Interviewer: The target is the DNA starvation/stationary phase protection protein from Acidimicrobiia bacterium.

Target sequence: MSESDAAATTEVGGYRLQLTLVDLIDLTLQTQHVRWNLVDEESLRTQLDDFDALVRAGSDSVAGRLRELGVPPDGRIGTAYQDLLFEPLPPGPLDASRALTAFSHRLTQFGRRMSESMQILEESDPESRGVLLALHGEITQWTDRLAVGS

Starting nanobody, numbered sequentially along the chain: QVQLVESVGGLVQPGDSLRLSCAASGPISNVPLMAWFRQVPGKEREFVSHIFYNGKAKYADSVEGRFTISRDSAKRTVYLQMNTLAPEDTAAYYCAAQIRVEGNLYRPEYYDSWGQGTLVTVSS

The predicted pose of the binder on its target:
């Protein structure tokens, strides 16, 4: 791979991974918001604790790959605001039905953005694609357990 | 689906400065990547500069230090400040945009949207 091709690969991978990091930061904040405002649903709150851990681990994996590319991960809220994918949650209090509906929509949007990024990175940056694929799989498994075990 | 309109170029003397602007319109308010390319008749379009939505920019070696790309998100406009112009900078300048941000970002075939071009002539 020529030096200019390597630089182009780094820029694309960096852009796509940074978008995912922004989404994960937003999901972390939205999860906390729901946990604080959820009414009378300890089972869902426990599931959200599991989701929070998953998203935090995902953030570390994405940030780690960004560092491997030589791209400083940008976790600042001001930067994330410029790229927000998700609609704001209502202020609360929240019942389980509203919380689940809101999460389902956000996870669908997140999955679509990750799938687009994975498609774009397939040939140019397969290692970054691998990070996203693993994360996508974990999110899907969590979502499937929520739908079945609820 | 992004429409791009460049400012009027000009005829200038060597050493002069000129500022081009490119206004974006369409459904996407924050275009991820905008760029300037230039073309001399009979030659391929060549990369001049690009800028991401967050302000990160890159320049071709031939213009680095003399040209500055910037953007104003509120006005949906990208600018190219061209200083210390030389006859070699004479070209049609094209604004371009890429929504997906993929492929080789220095090659024109990866850009989805293009302006009509504007002529900059630096007298010899």
């Amino acid at each position: 791979m020529s030096e200019s091709d390597a630089a182009a690969t780094t820029e694309v991978g960096g852009y796509r991974l940074q978008l995912t990091l922004v989404d994960l930061i937003d999901l972390t904040l939205q999860t906390q918001h729901v946990r604080w405002n959820l009414v009378d649903e300890e089972s869902l709150r426990t599931q959200l604790d599991d989701f929070d851990a998953l998203v935090r681990a995902g953030s570390d994996s994405v940030a780690g790959r960004l560092r491997e590319l030589g791209v400083p991960p940008d976790g600042r809220i001001g930067t994330a605001y410029q790229d927000l994918l998700f609609e704001p949650l209502p202020p609360g209090p929240l019942d389980a039905s509203r919380a689940l509906t809101a999460f389902s929509h956000r996870l669908t949007q997140f999955g679509r953005r990750m799938s687009e990024s994975m498609q774009i990175l397939e040939e140019s940056d397969p290692e970054s694609r691998g990070v996203l694929l693993a994360l996508h799989g974990e999110i899907t498994q969590w979502t499937d357990r929520l739908a079945v075990g609820s | 689906q992004v429409q791009l309109v460049e400012s009027v170029g000009g005829l200038v003397q060597p050493g002069d400065s000129l500022r081009l602007s490119c206004a974006a319109s369409g459904p996407i308010s924050n275009v991820p990547l905008m760029a300037w390319f230039r073309q001399v008749p009979g030659k391929e379009r060549e990369f001049v500069s690009h800028i991401f939505y967050n302000g990160k920019a890159k320049y071709a070696d031939s213009v680095e230090g003399r040209f500055t790309i910037s953007r104003d998100s509120a006005k949906r406009t990208v600018y190219l400040q061209m200083n210390t112009l030389a006859p070699e900078d004479t070209a049609a300048y094209y604004c371009a945009a890429q929504i997906r941000v993929e492929g080789n970002l220095y090659r024109p075939e990866y850009y989805d949207s293009w302006g009509q071009g504007t002529l900059v002539t630096v007298s010899s």

Designer: All structures and binding effects here come from computation rather than measurement.

Interviewer: Round one is Pro32→Glu, in the binder's CDR1. Good idea or bad idea for binding?

Designer: Good idea; predicted affinity rises. Like the proline, Glu32 rests against target Tyr15, but it adds a salt bridge to target Arg16, which probably explains the gain. Arg16's hydrogen bond to the binder backbone moves from Arg100 to Val101. Binder Val101 also meets target Val12, and binder Arg107 pairs with target Asp5. Glu32 enters the working design.

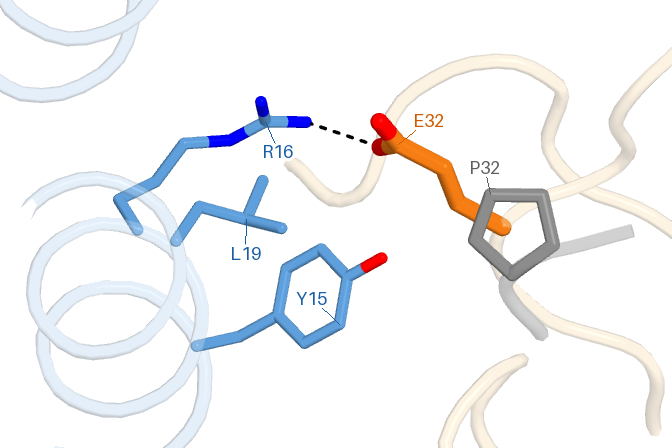
Pro32→Glu, with the old side chain gray, the new one orange, and target Tyr15, Arg16 and Leu19 blue. Each close-up shows one of several predicted models, with close polar atoms joined by dashes; the text follows the consensus of the predictions, so the two can differ.

Interviewer: What's the effect of Asn54→Val in CDR2 with Glu102→Asn in CDR3?

Designer: Negative, and the predicted loss is large. Asn54 only grazes target Tyr15 and Gln82, while Glu102 lies against target Ile120. The variant cannot be placed reliably on the target, and neither change can be blamed alone. Both are dropped.

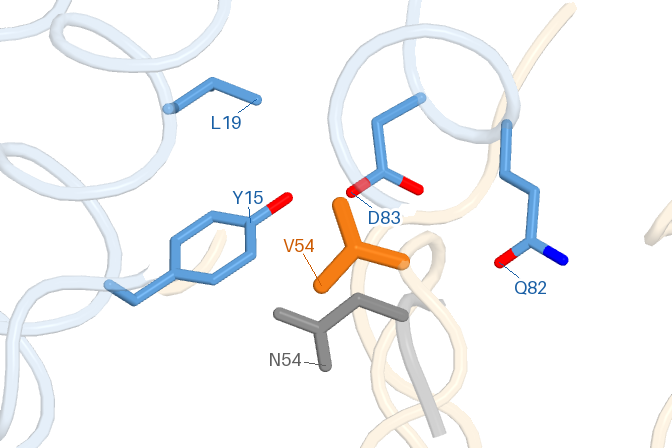
Asn54→Val, with target Tyr15, Leu19, Gln82 and Asp83.

Interviewer: Do Arg100→Gln and Gly103→Asn, both in CDR3, make a stronger binder than the working design, or a weaker one?

Designer: A weaker one, as modelled, with no dependable bound structure. Glutamine lacks the charge for Arg100's salt bridge to target Glu116. That may matter, but so may adding a side chain at Gly103, which skims target Ala8 and Val12. Neither is kept.

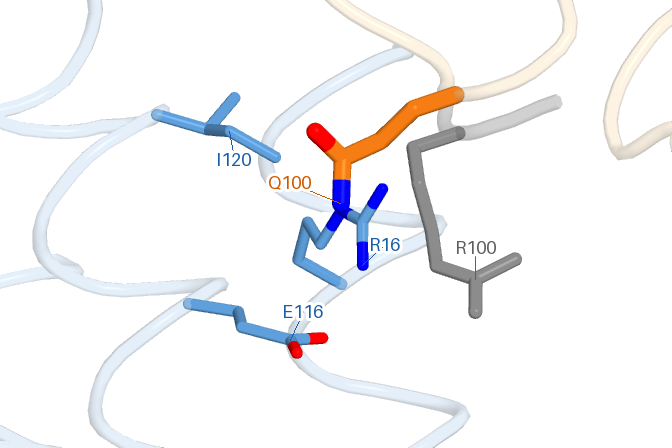
Arg100→Gln, with target Arg16, Glu116 and Ile120.

Interviewer: Does Lys58→Val in CDR2 leave affinity intact?

Designer: Yes, predicted affinity is about the same. Lysine leans on target Glu11 and valine hardly reaches it, suggesting that this contact contributes little. The working design keeps Lys58.

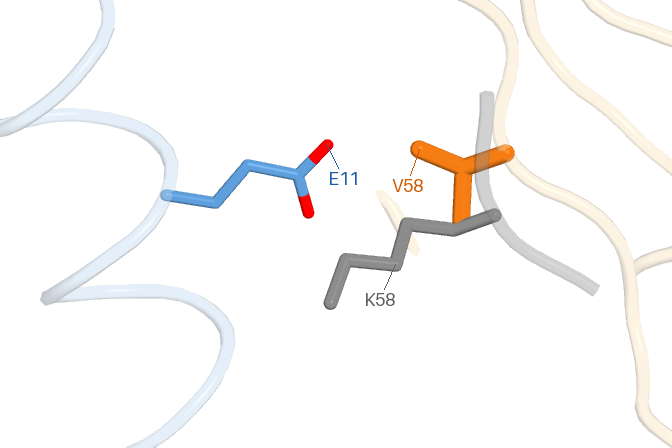
Lys58→Val, with target Glu11.

Interviewer: Categorise Arg100→Tyr: affinity-enhancing, affinity-reducing or affinity-neutral.

Designer: Strongly affinity-reducing in the prediction. Arginine lies along target Glu116 and pairs with its charge, whereas tyrosine yields no convincing complex. This time position 100 changes alone, and the likely lesson is that a neutral ring cannot replace a long, positive side chain here. Arg100 stays.

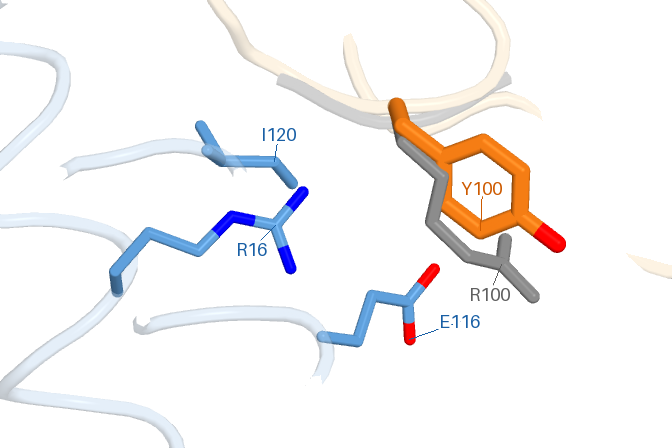
Arg100→Tyr, with target Arg16, Glu116 and Ile120.

Interviewer: Tyr106→Ile in CDR3: good idea or bad?

Designer: Neither, really. Predicted binding holds steady. Isoleucine gives up the hydrogen bond to target Glu11, but still touches the target's Ala8 and adds its Ser4. Binder Lys58 gains a salt bridge to Glu11. The new contacts may offset the loss, but the change is not carried forward.

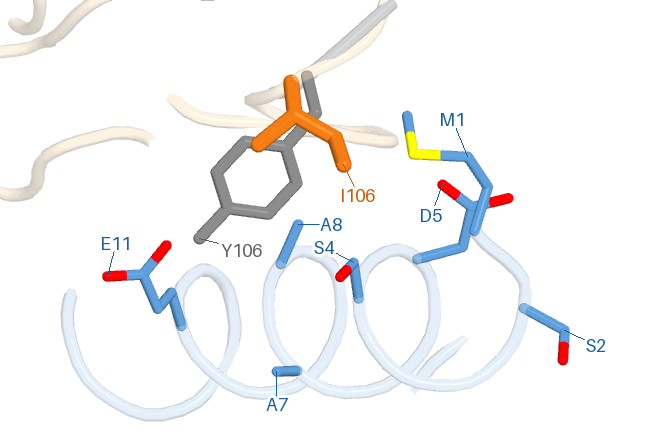
Tyr106→Ile, with target Ser4, Ala8 and Glu11.

Interviewer: And the effect, of pairing Tyr106→Ile with Tyr59→Phe in CDR2?

Designer: Neutral, by prediction. Position 59 has no lasting target contact with either ring. Ile106 again forgoes the bond to target Glu11, sitting against target Ser4, Asp5 and Ala8. Binder Lys75 gains a hydrogen bond to target Gln82, while binder Asn104 leaves Ala8. Tyr106's hydrogen bond looks dispensable, though both tyrosines remain in the working design.

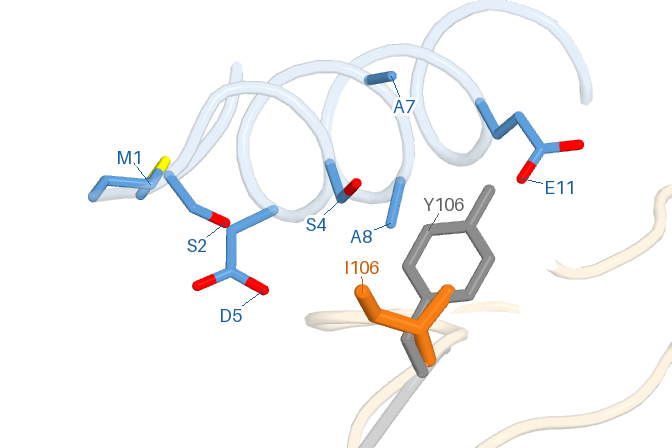
Tyr106→Ile, with target Ser4, Asp5, Ala8 and Glu11.

Interviewer: Stronger or weaker with Glu32→Asp and Gly103→Val?

Designer: Weaker, the prediction says, despite several new contacts. Asp32 retains the contacts with target Tyr15 and Arg16 and adds a hydrogen bond to Tyr15. Val103 reaches target Ser124, binder Asn54 settles against Tyr15, and binder Lys75 pairs with target Asp83.

CDR3 loses out, however. Its Arg100 fits less closely against target Glu116 and approaches the like charge of Arg16, Val101 loses its backbone bond to Arg16, and Glu102 leaves target Ile120. That disturbance may outweigh the gains, and either change could cause it. Neither is kept.

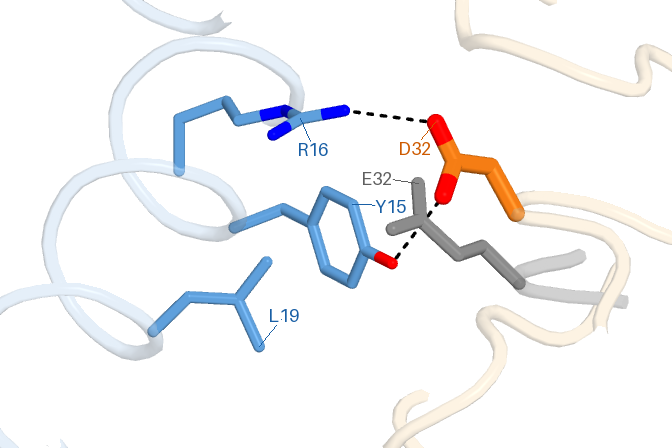
Glu32→Asp, with target Tyr15, Arg16 and Leu19.

Interviewer: Does affinity survive Leu105→Trp in CDR3?

Designer: No, computed affinity drops sharply. Leucine fits against Glu11 and Val12 on a target helix, and with tryptophan no trustworthy binding arrangement emerges. The double ring may be too bulky for that spot. Leu105 stays.

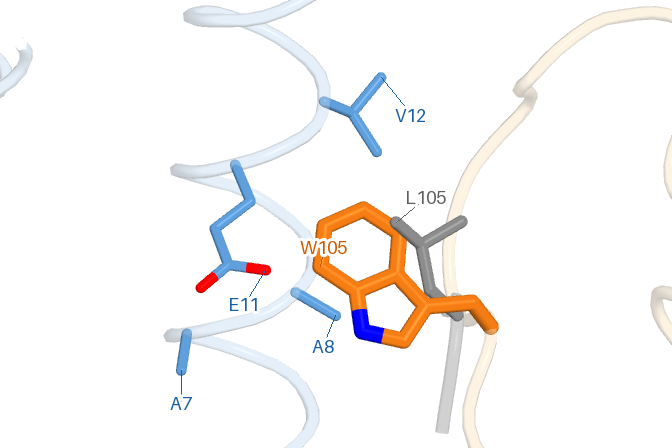
Leu105→Trp, with target Ala7, Ala8, Glu11 and Val12.

Interviewer: How would you categorise Glu32→Met with Arg100→Glu?

Designer: Heavily affinity-reducing, as computed, with no reliable complex to inspect. Methionine cannot form Glu32's salt bridge to target Arg16, and Glu100 would bring a negative charge toward target Glu116. Both are plausible costs, but their shares are unknown. The pair is discarded.

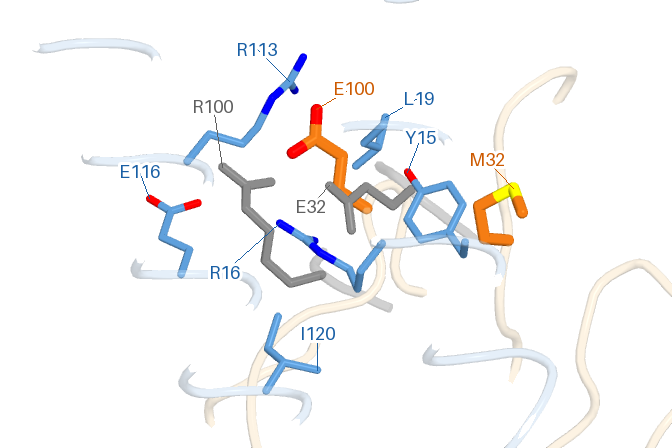
Arg100→Glu and Glu32→Met, with target Tyr15, Arg16, Arg113 and Glu116.

Interviewer: Is Val101→Ser in CDR3 a good idea or a bad one?

Designer: A bad one; predicted binding falls steeply. Valine nestles against target Val12 and Tyr15 while its backbone bonds to target Arg16. The serine variant has no clear placement, perhaps because a small polar group covers that hydrophobic patch poorly. Val101 stays.

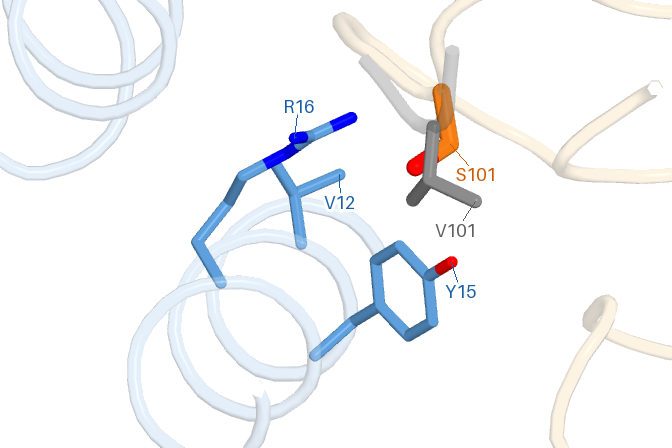
Val101→Ser, with target Val12, Tyr15 and Arg16.

Interviewer: A verdict on the effect of Asn54→Leu?

Designer: Positive, in the prediction. Where asparagine only brushes the surface, leucine lies across target Tyr15, Gln18, Leu19 and Val22. Binder Tyr53 and Lys75 also gain hydrogen bonds to target Gln82. Covering that largely hydrophobic helix face probably helps. The earlier valine is shorter and comes with a second change, so it need not contradict this. Leu54 joins the working design.

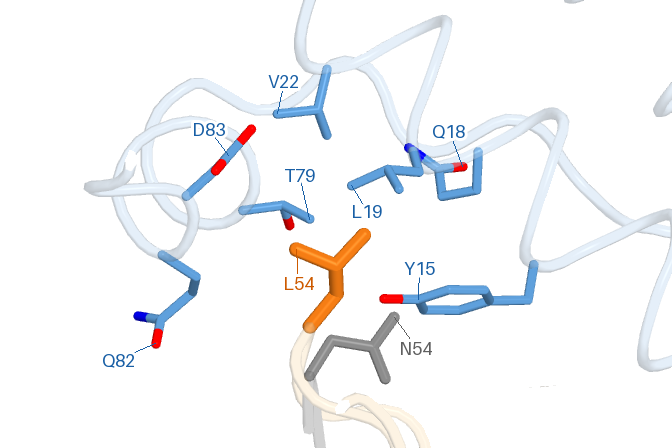
Asn54→Leu, with target Tyr15, Gln18, Leu19 and Val22.

Interviewer: Asn30→Arg in CDR1 with Tyr53→Asn in CDR2: a stronger binder or a weaker one?

Designer: A much stronger one, as modelled. Asn30 has no stable partner, but Arg30 forms a salt bridge to target Asp83, despite nearing the positive target Arg113. Tyr53 touches target Gln82 and Asp83 and bonds to Gln82's backbone; Asn53 instead hydrogen-bonds to target Tyr15 and Asp83. Binder framework residue Arg71 replaces Lys75 as a partner for Gln82. Engaging Asp83 from two loops may explain the gain, though neither change is tested alone. Both are carried forward.

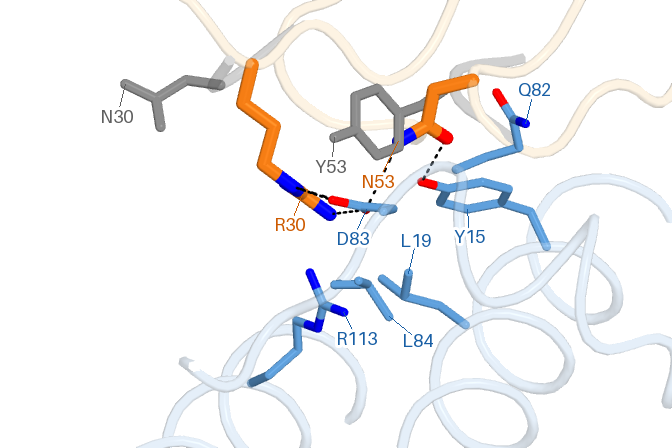
Tyr53→Asn and Asn30→Arg, with target Tyr15, Gln82, Asp83 and Arg113.

Interviewer: Do Glu32→Trp and Glu102→Val leave affinity intact?

Designer: No, expected affinity plunges, and the bound arrangement becomes uncertain. Tryptophan cannot supply Glu32's negative charge beside target Arg16, and valine may not reproduce Glu102's contact with target Ile120. Either or both could be responsible. The glutamates stay.

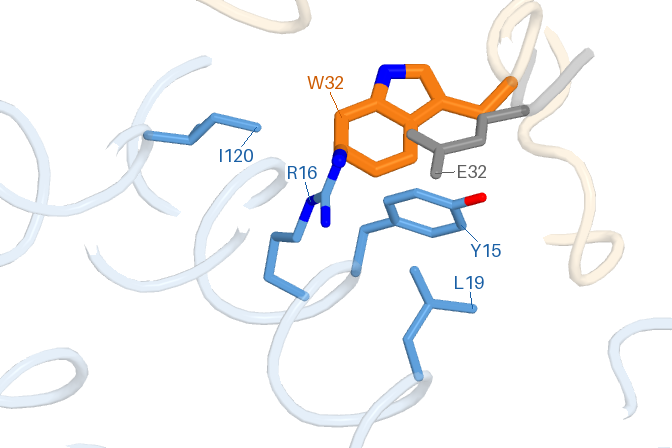
Glu32→Trp, with target Tyr15, Arg16, Leu19 and Ile120.

Interviewer: Which category fits Val101→Leu?

Designer: Affinity-reducing, by a wide predicted margin. Leucine still touches target Val12 and Tyr15, but the backbone bond to target Arg16 disappears. Binder Arg30 also loses its salt bridge to target Asp83, and binder Glu102 its contact with target Ile120. Taken with serine, this suggests that the position needs valine's compact shape as well as its hydrophobicity. Val101 is retained.

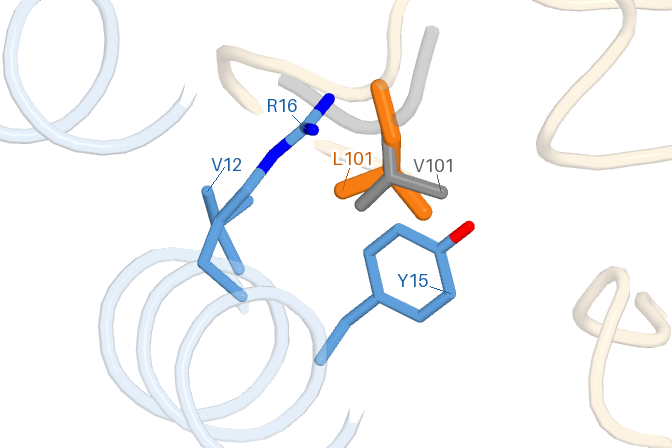
Val101→Leu, with target Val12, Tyr15 and Arg16.

Interviewer: Arg107→Asp in CDR3: good idea or bad?

Designer: Neither; modelled binding is about level. The salt bridge to target Asp5 goes, aspartate finds no regular partner, and binder Asn104 slips off target Ala8. These contacts near the target's N-terminus seem to count for little. The working design keeps Arg107.

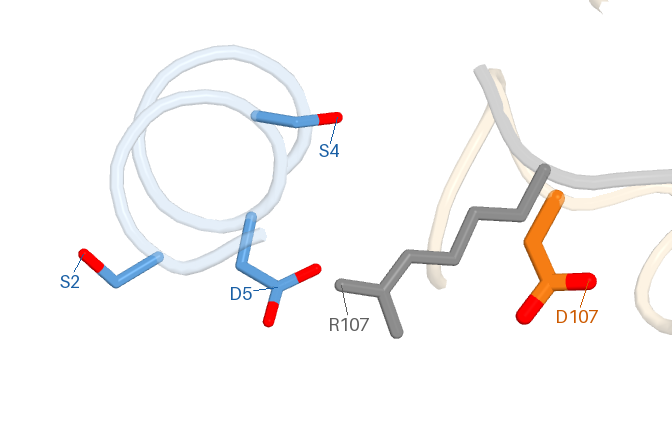
Arg107→Asp, with target Ser2, Ser4 and Asp5.

Interviewer: What's the effect of Phe52→Leu in CDR2?

Designer: Negative, with a large predicted drop. Phenylalanine spans target Glu11 and Tyr15, while leucine reaches only Tyr15. The flat ring may fit better, although that modest contact difference doesn't fully explain so large a loss. Phe52 stays.

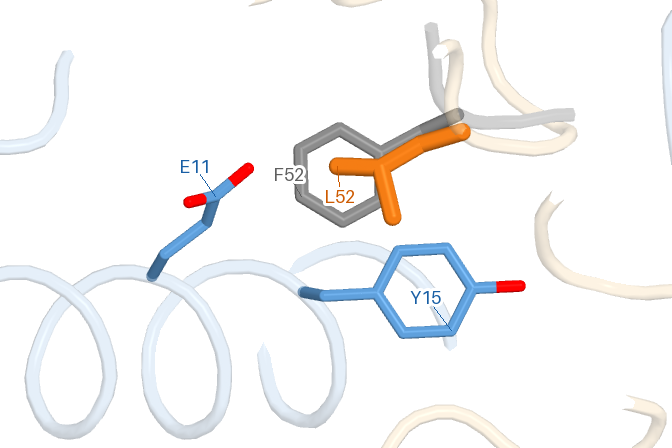
Phe52→Leu, with target Glu11 and Tyr15.

Interviewer: Which design is best overall?

Designer: The one carrying Asn30→Arg, Pro32→Glu, Tyr53→Asn and Asn54→Leu. It is predicted to bind far better than the start, with a confidently modelled interface.

Its sequence: QVQLVESVGGLVQPGDSLRLSCAASGPISRVELMAWFRQVPGKEREFVSHIFNLGKAKYADSVEGRFTISRDSAKRTVYLQMNTLAPEDTAAYYCAAQIRVEGNLYRPEYYDSWGQGTLVTVSS

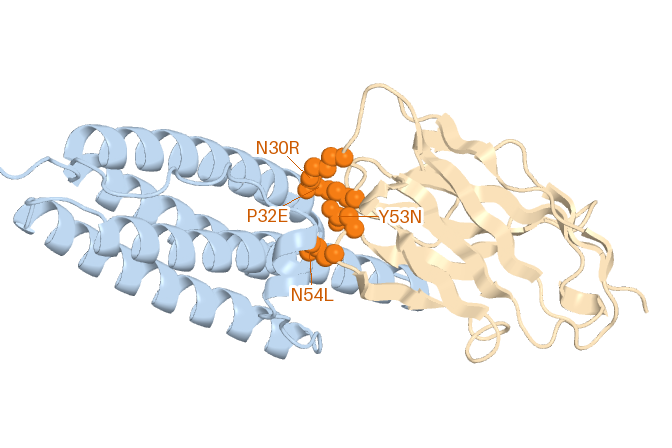
The whole final complex, with the target pale blue, the binder pale orange and the side chains that differ from the start as orange spheres.

Interviewer: So what does this target want from a binder?

Designer: The predictions favor a close hydrophobic fit along the target helix bearing Val12, Tyr15 and Leu19. On the binder, that means an aromatic Phe52, a compact Val101, and leucines at 54 and 105. Around that patch they favor complementary charges, with binder Glu32 facing target Arg16 and binder Arg100 facing target Glu116. Binder Arg30 and Asn53, supported only as a pair, supply a positive charge and a small polar group for target Asp83.

They disfavor serine or leucine at binder position 101, tryptophan at 105, losing the ring at 52 and removing the positive charge at 100. Replacing Glu102 or Gly103 also looks risky, though those changes never occur alone. Positions 58, 59, 106 and 107 tolerate the substitutions tried, without a predicted gain.